Side-chain preferences of an antibody Fv modelled against an MmcQ/YjbR family protein

An arginine on a short helix, ringed by residues from both antibody chains, marked the starting binding site on the target, an MmcQ/YjbR family DNA-binding protein from Chromobacteriaceae. All structures and binding outcomes described here were computed, and none was measured.

Target sequence: MPLPAALFDEMLDHARALPGAEFDVKWGGTRVVSIGGKMFLVCGEAGISYKVADDDFLALSGLPGVRPAPYLARARWVQVVSLEALAPDDIRRGIERSRQLVLSKLPKAQRQAWS

Starting Fv: VH: EVQLVQSGAEVKKPGASVKVSCKASGYSLDNNILYWVRQAPGQGLEWIGEIDDVEDTINFNEKFKSRATLTVDTSTSTAYLELSSLRSEDTAVYYCARGSDMEYWGQGTLVTVSS VL: DIQMTQSPSSLSASVGDRVTITCKASQNINIFLAWFQQKPGKAPKGLIYSAAYLESGVPSRFSGSGSGTDFTLTISSLQPEDFATYYCQQSYSSSLTFGQGTKVEIK

A model of the two together, with the target as the first chain:
Amino acid sequence: MPLPAALFDEMLDHARALPGAEFDVKWGGTRVVSIGGKMFLVCGEAGISYKVADDDFLALSGLPGVRPAPYLARARWVQVVSLEALAPDDIRRGIERSRQLVLSKLPKAQRQAWS
Amino acid sequence: EVQLVQSGAEVKKPGASVKVSCKASGYSLDNNILYWVRQAPGQGLEWIGEIDDVEDTINFNEKFKSRATLTVDTSTSTAYLELSSLRSEDTAVYYCARGSDMEYWGQGTLVTVSS
Amino acid sequence: DIQMTQSPSSLSASVGDRVTITCKASQNINIFLAWFQQKPGKAPKGLIYSAAYLESGVPSRFSGSGSGTDFTLTISSLQPEDFATYYCQQSYSSSLTFGQGTKVEIK
Repeated sequence: MPLPAALFDEMLDHARALPGAEFDVKWGGTRVVSIGGKMFLVCGEAGISYKVADDDFLALSGLPGVRPAPYLARARWVQVVSLEALAPDDIRRGIERSRQLVLSKLPKAQRQAWS
Repeated sequence: EVQLVQSGAEVKKPGASVKVSCKASGYSLDNNILYWVRQAPGQGLEWIGEIDDVEDTINFNEKFKSRATLTVDTSTSTAYLELSSLRSEDTAVYYCARGSDMEYWGQGTLVTVSS
Repeated sequence: DIQMTQSPSSLSASVGDRVTITCKASQNINIFLAWFQQKPGKAPKGLIYSAAYLESGVPSRFSGSGSGTDFTLTISSLQPEDFATYYCQQSYSSSLTFGQGTKVEIK
């Protein structure tokens, strides 16, 4: 059960509405949302990827329809490839948490600009 | 569609330096992890180091730390490995790779160090 | 450094055989283990990441399992194009290491 095409646009719209969000197309067509030049959402052909807390990585990546994100697994990113375990609202909350995790690692001046 | 193209073979004398390039075709290298790995003739794979633009870290195999320099030129999407004070045991094929689990590799650059 | 030890160092097998390669880490690396295939004169190719997840385009006859210190790569039915050297690699620590490799040869 692949993700509905409309879901990608819904999650991108959600992410782009967050404070400091920057949209870009990278890597030959992959839609990306960043804060302070660092990605927090990647929408590729196979699914929706975002950063998770270290403590959540194994549990989330083990859910049906979720896996360690290709190219980003070492950085504790997961990719949602179907809606078997996670509902759209779960993904929205995941994107919001991803933004906070990425923001927390930015230099202090940048964090204050986007808070 | 994703390709890493490396510079051509080099022949060097002991004590010289070599600079190997790795160009990412059709995408930016920012927000990526770029690795350098080498393989001496008939031997296994040896990690040299990495620039992790996802986590903002640079890590080296301690063996190479004093002689290796890793850089990325984002305007040209090109990564560089410079290895100084070359010895004959540095003769190897040098690879770049990208993605947290080295999902894509360049074609390799043979560096021969001989008197 | 975390040492990665593969077994066996080499093996001979026939097309259609089930092949199993093991990789042991000297300390717990969670699931941060990848498998690579390398053919003579070619760059390595990623097969498995995070212990058990197939890279894009990798045939389903390849599978990985394990966590912690003991990991396995399995080829369920060996094909002619699978004769190669296989490497495991940990990315748990900031100092990445490869196993020594396992050469799979045609019998």

Residues were numbered sequentially along each chain, not by an antibody scheme. That arginine, target Arg74, began in a salt bridge with heavy-chain Glu50. Each design was built on and compared with the template, the best design up to that point.

Design 1. With glutamate in place of heavy-chain Gly99 in CDR-H3, predicted affinity was higher. The glycine had only grazed target Tyr71, whereas glutamate packed against it, plausibly because its methylene groups supplied surface that glycine lacks. This design became the template.

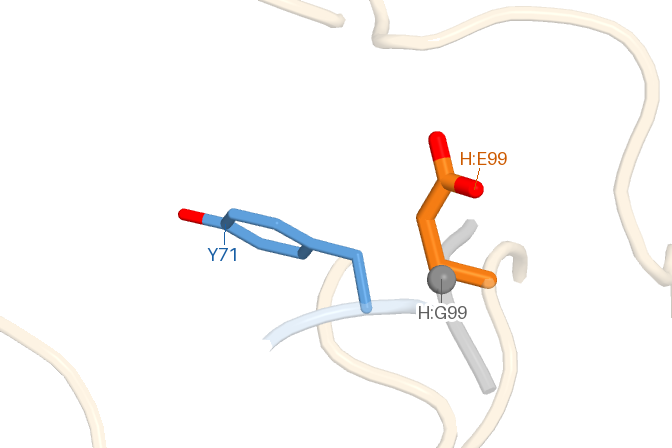
Heavy-chain Gly99 to glutamate beside target Tyr71, with the old side chain gray, the new one orange and target residues blue. These views use one predicted model apiece and draw its polar contacts as dashes; some don't hold up in repeat predictions, and the text doesn't count them.

Design 2. Aspartate in place of light-chain Asn30 (CDR-L1) and leucine in place of light-chain Ser50 (CDR-L2) were predicted to impair binding severely. The asparagine had brushed target Leu58, and the serine had rested on target Pro68. The new complex could not be modelled with confidence, so no contacts were available to explain the loss.

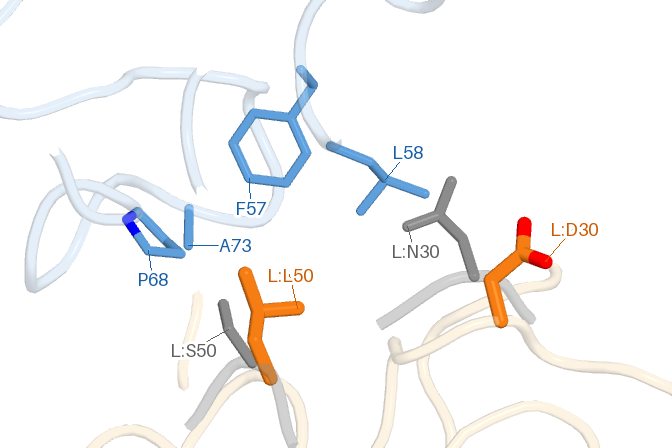
Light-chain Asn30 to aspartate and Ser50 to leucine, with target Phe57, Leu58, Pro68 and Ala73.

Design 3. Phenylalanine in place of both heavy-chain Tyr35 (CDR-H1) and light-chain Leu96 (CDR-L3) had a strongly negative predicted effect. Removing the tyrosine hydroxyl ended a hydrogen bond to target Arg74, although light-chain Phe96 still packed against that arginine. Heavy-chain Ser100 also lost its backbone hydrogen bond to target Tyr71. Either substitution could have been responsible.

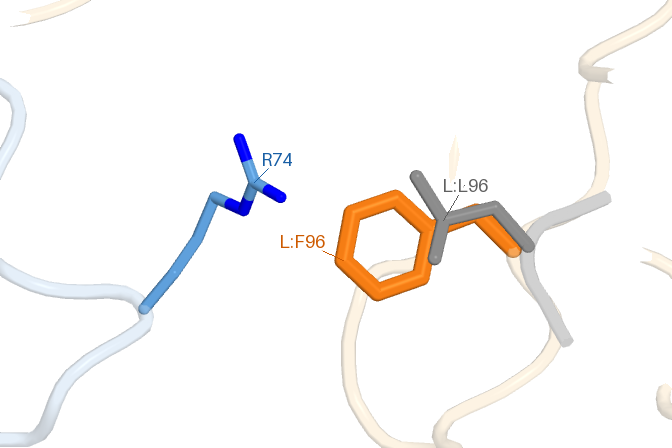
Light-chain Leu96 to phenylalanine beside target Arg74.

Design 4. Isoleucine in place of heavy-chain Asn32 (CDR-H1), with glutamate in place of light-chain Ser91 (CDR-L3), was predicted to be beneficial. The isoleucine gave a previously unengaged position a nonpolar contact with target Trp27. The glutamate lost the serine's backbone hydrogen bond to target Arg74 but stayed against it, a plausible charge match although no salt bridge appeared. The hydrogen bonds of heavy-chain Tyr35 and Ser100 disappeared here too, so their loss alone was unlikely to explain design 3. Both substitutions entered the template.

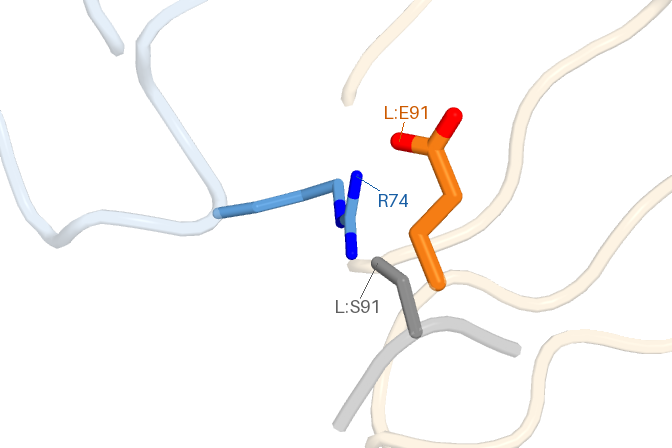
Light-chain Ser91 to glutamate beside target Arg74.

Design 5. With aspartate in place of heavy-chain Asn31 (CDR-H1) and serine back in place of light-chain Glu91, predicted binding was greatly reduced. The aspartate gave up hydrogen bonds to the backbone of target Gly37 and Met39. It formed a salt bridge with target Lys26, but heavy-chain Asp30 lost its own, suggesting that the adjacent acids competed. The serine still touched target Arg74, now without a complementary charge.

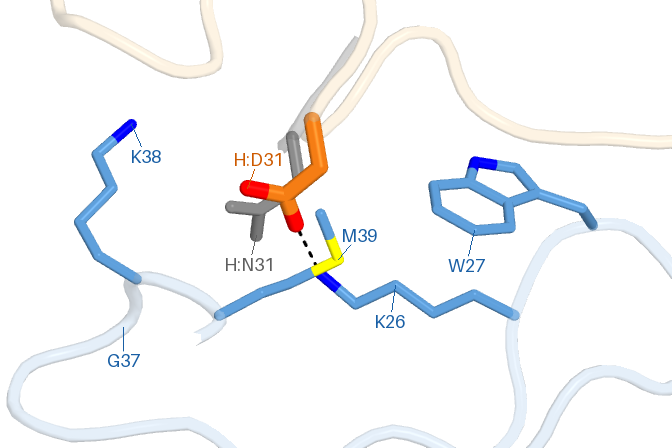
Heavy-chain Asn31 to aspartate, with target Lys26, Trp27, Gly37, Lys38 and Met39.

Design 6. Leucine in place of heavy-chain Asp30 (CDR-H1) and arginine in place of heavy-chain Asp101 (CDR-H3) were predicted to be highly deleterious. The leucine forfeited the salt bridge to target Lys26 and scarcely reached target Trp27. The arginine lay against target Tyr71, whereas the aspartate had contacted Trp27. Removing two acids and adding a base probably suited this positively charged site poorly.

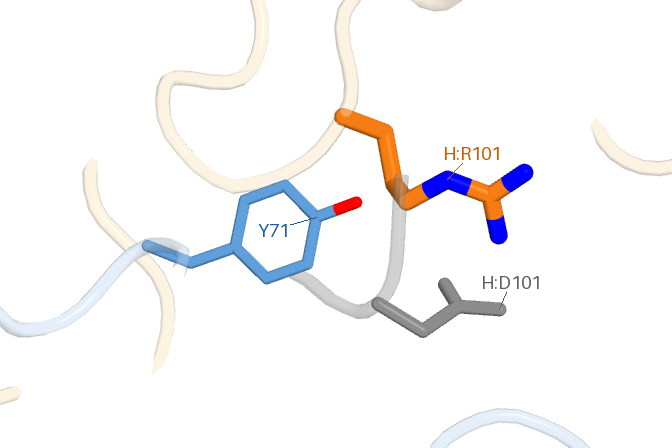
Heavy-chain Asp101 to arginine near target Tyr71, with the old binder superimposed on the new pose.

Design 7. Phenylalanine in place of light-chain Tyr53 (CDR-L2) left predicted binding essentially unchanged. Both rings packed against target Arg67 and Pro68, suggesting that the hydroxyl added little. The template kept its tyrosine.

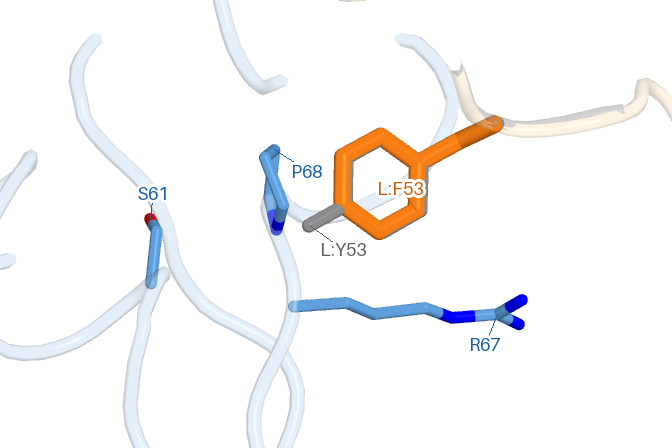
Light-chain Tyr53 to phenylalanine, with target Ser61, Arg67 and Pro68.

Design 8. With tryptophan in place of light-chain Ile31 and valine in place of light-chain Phe32, both in CDR-L1, predicted affinity was much lower. The tryptophan retained target Leu58 and also reached target Ser61 and Pro68. The valine, however, lost the phenylalanine's packing against target Phe57 and Arg76. The missing ring was a plausible cause, though the bulky tryptophan may have contributed.

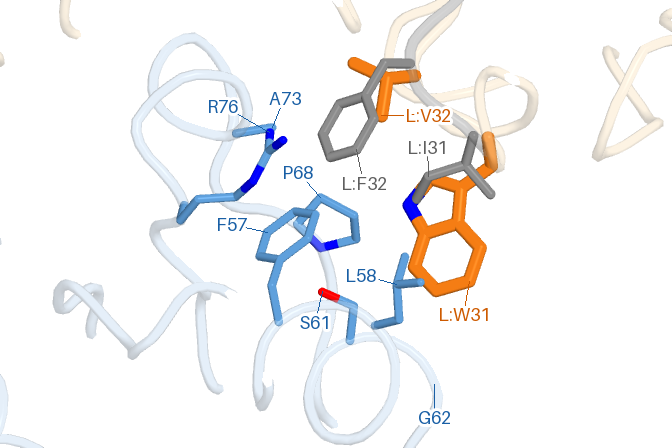
Light-chain Ile31 to tryptophan and Phe32 to valine, with nearby target residues including Phe57, Leu58 and Arg76.

Design 9. Phenylalanine in place of heavy-chain Asn31 and lysine in place of light-chain Asn30 were predicted to improve binding. Their own contacts did not explain this: the phenylalanine abandoned the asparagine's hydrogen bonds and only skimmed target Trp27, while the lysine touched target Leu58 as its predecessor had. The benefit may have been indirect, since heavy-chain Ile32 now also packed against target Tyr71 and Leu72. Both substitutions were carried forward.

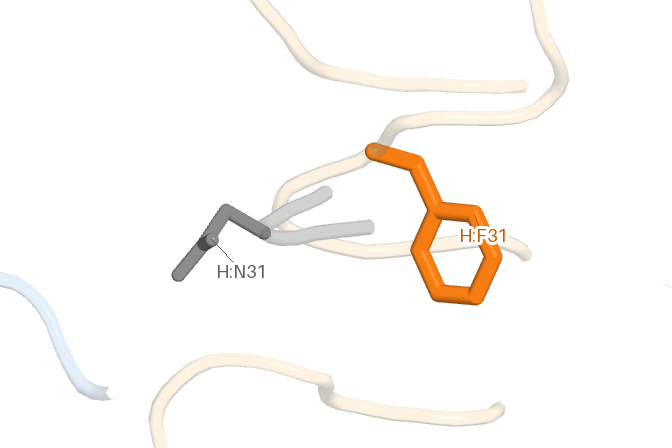
Heavy-chain Asn31 to phenylalanine, with the old binder superimposed on the new pose and no target residue close enough to draw.

Design 10. Isoleucine in place of heavy-chain Asp56 (CDR-H2) was predicted to be neutral. A salt bridge to target Lys38 gave way to simple packing, but heavy-chain Asp53 took up the bridge, which may have compensated. The template was retained.

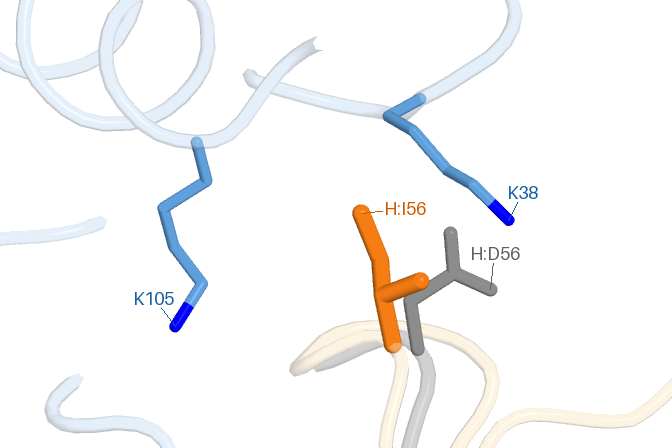
Heavy-chain Asp56 to isoleucine, with target Lys38 and Lys105.

Design 11. For aspartate in place of heavy-chain Tyr27 (CDR-H1) with isoleucine in place of light-chain Ser50, the predicted effect was negative. The aspartate lost the tyrosine's contact with target Gly28 but hydrogen-bonded to the backbone of target Trp27. The isoleucine extended from target Pro68 to Ala73. Meanwhile heavy-chain Ile32 left target Tyr71 and Leu72, suggesting a shift that cost more than the new contacts supplied.

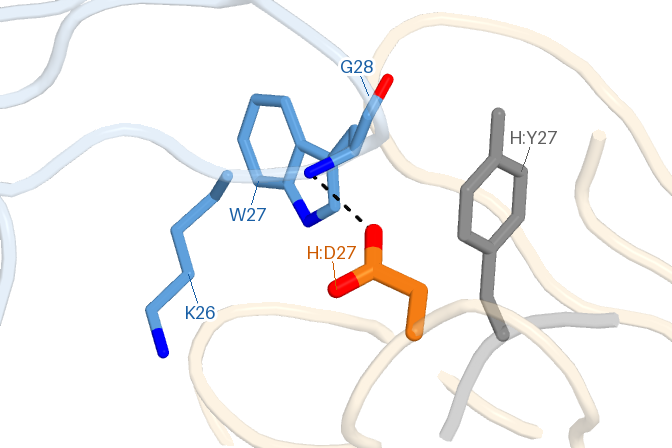
Heavy-chain Tyr27 to aspartate, with target Lys26, Trp27 and Gly28.

Design 12. Valine in place of both light-chain Ile31 and light-chain Glu55 (CDR-L2) reduced predicted binding sharply. The shorter residue at 31 kept target Leu58 but no longer reached target Phe57. At 55, valine could not supply the glutamate's hydrogen bond to target Tyr71. Heavy-chain contacts with target Tyr71 and Trp27 were also lost, so the disturbance appeared to span both chains.

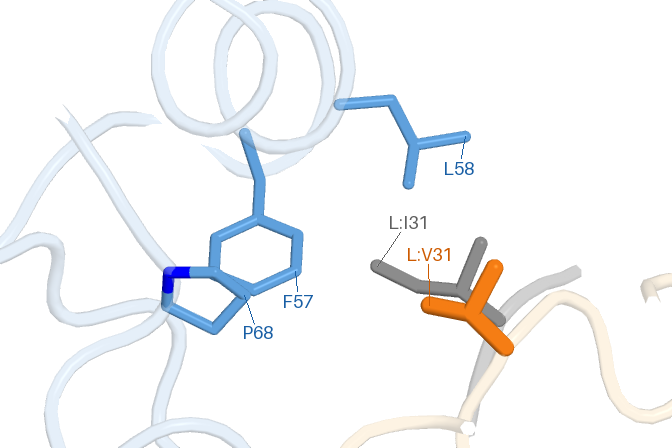
Light-chain Ile31 to valine, with target Phe57, Leu58 and Pro68.

Design 13. With leucine in place of heavy-chain Met102 (CDR-H3), predicted affinity was about the same. Both hydrophobic residues made only marginal contact with target Tyr71, and the substitution was not kept.

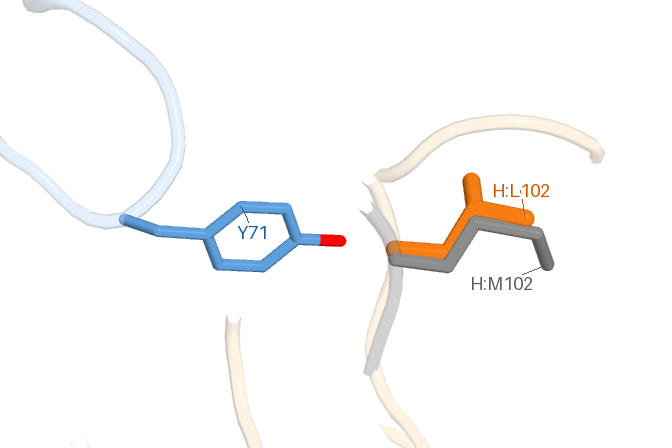
Heavy-chain Met102 to leucine near target Tyr71.

Design 14. Histidine in place of heavy-chain Asp53 (CDR-H2) and arginine in place of light-chain Tyr92 (CDR-L3) had no clear predicted effect. Position 53 kept its hydrogen bond to target Lys38, made through the binder's backbone and so needing no particular side chain. The tyrosine had lacked a stable contact, and the arginine approached the like charge of target Arg76 without evident cost. Neither was adopted.

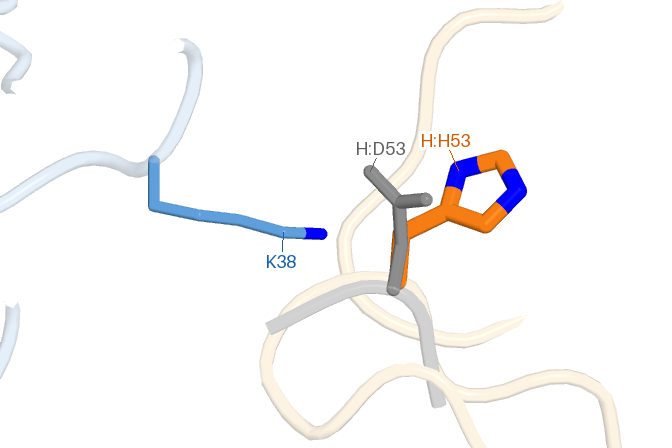
Heavy-chain Asp53 to histidine beside target Lys38.

Design 15. Valine in place of heavy-chain Ile32, with histidine in place of light-chain Phe32, was predicted to impair binding. The isoleucine had spanned target Trp27, Tyr71 and Leu72, while valine, one carbon smaller, only grazed Trp27. The histidine preserved the contacts with target Phe57 and Arg76. Lost heavy-chain packing seemed the likelier cause, although the more polar ring could also have mattered.

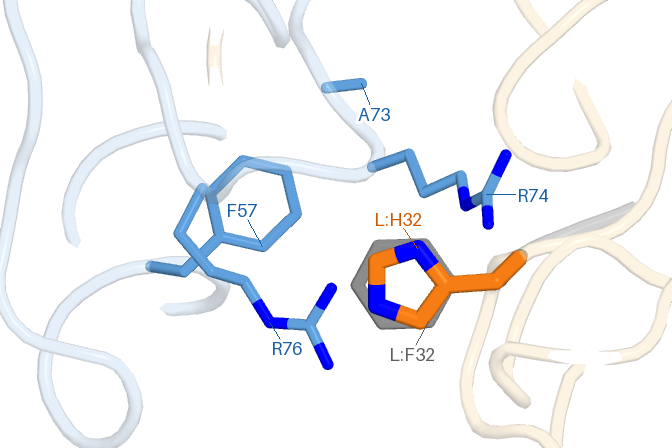
Light-chain Phe32 to histidine, with target Phe57, Ala73, Arg74 and Arg76.

Design 16. With aspartate in place of heavy-chain Tyr27 and glutamine in place of heavy-chain Glu50 (CDR-H2), predicted binding was largely unchanged. The aspartate made little contact with target Trp27, and the glutamine lost the salt bridge to target Arg74, where light-chain Glu91 may have provided enough countercharge. Tolerance of this aspartate cast suspicion on light-chain Ile50 in design 11. The template stood.

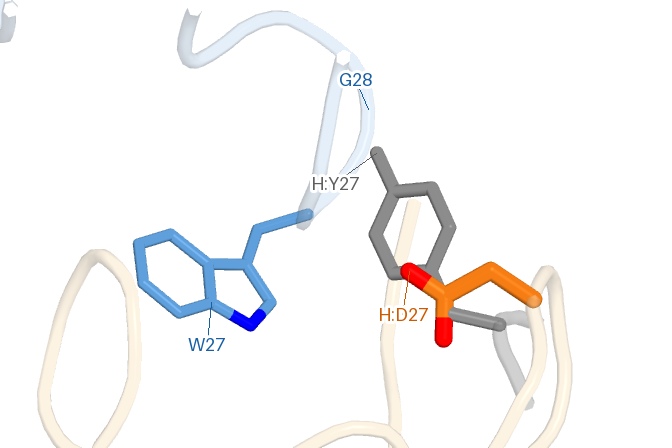
Heavy-chain Tyr27 to aspartate, with target Trp27 and Gly28.

Design 17. Proline in place of heavy-chain Ile32 and lysine in place of heavy-chain Glu99 were predicted to be deleterious. The proline kept target Trp27 and Tyr71 but lost Leu72, and the lysine still packed against Tyr71. Salt bridges from other residues to target Lys26 and Lys105 disappeared. A constrained loop or the charge reversal could have shifted the pose.

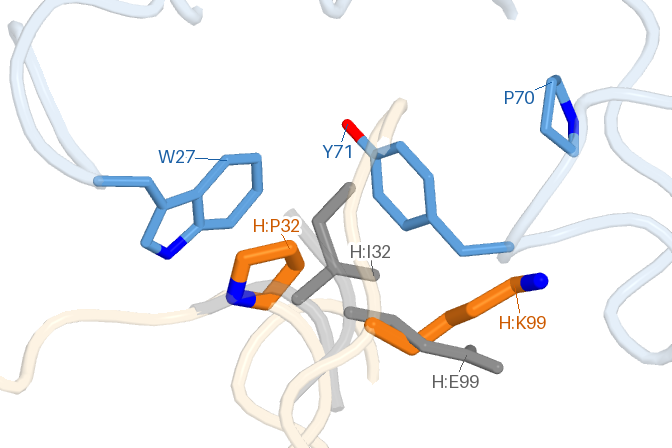
Heavy-chain Ile32 to proline and Glu99 to lysine, with target Trp27, Pro70 and Tyr71 and the old binder superimposed on the new pose.

Design 18. Arginine in place of heavy-chain Tyr27 was predicted to be neutral. Packing against target Trp27 and Gly28 was exchanged for a hydrogen bond to the Trp27 backbone, apparently an even trade. The tyrosine was kept.

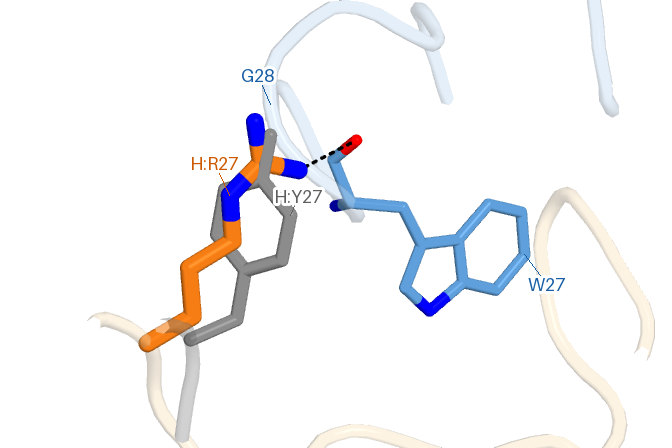
Heavy-chain Tyr27 to arginine, with target Trp27 and Gly28.

Design 9 was the best overall, with a confidently modelled interface and much higher predicted affinity than the starting Fv. It carried heavy-chain Phe31, Ile32 and Glu99 and light-chain Lys30 and Glu91.

Final Fv: VH: EVQLVQSGAEVKKPGASVKVSCKASGYSLDFIILYWVRQAPGQGLEWIGEIDDVEDTINFNEKFKSRATLTVDTSTSTAYLELSSLRSEDTAVYYCARESDMEYWGQGTLVTVSS VL: DIQMTQSPSSLSASVGDRVTITCKASQNIKIFLAWFQQKPGKAPKGLIYSAAYLESGVPSRFSGSGSGTDFTLTISSLQPEDFATYYCQQEYSSSLTFGQGTKVEIK

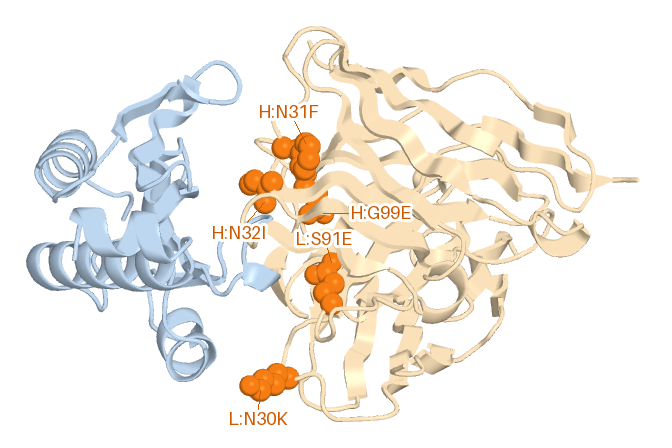
The final complex, with the target pale blue, the binder pale orange and side chains that differ from the start as orange spheres.

The predictions favored nonpolar packing surrounded by acidic side chains, although only heavy-chain Glu99 showed a benefit in isolation. The target's Trp27, Tyr71 and Leu72 were best served by isoleucine at heavy-chain 32, with glutamates at heavy-chain 99 and light-chain 55 also engaging Tyr71. Target Phe57, Leu58 and Arg76 suited light-chain Ile31 and the aromatic Phe32. Acids at heavy-chain 30, heavy-chain 55 and light-chain 91 faced target Lys26, Lys51 with Lys105, and Arg74, respectively. Heavy-chain 27, 50, 53, 56 and 102 and light-chain 53 and 92 tolerated the changes tried.

On the evidence of paired substitutions, the predictions disfavored shrinking heavy-chain 32 or light-chain 31 and 32, placing a bulky aliphatic residue at light-chain 50, removing the acids at heavy-chain 30 or light-chain 55 and 91, and replacing CDR-H3 acids with bases.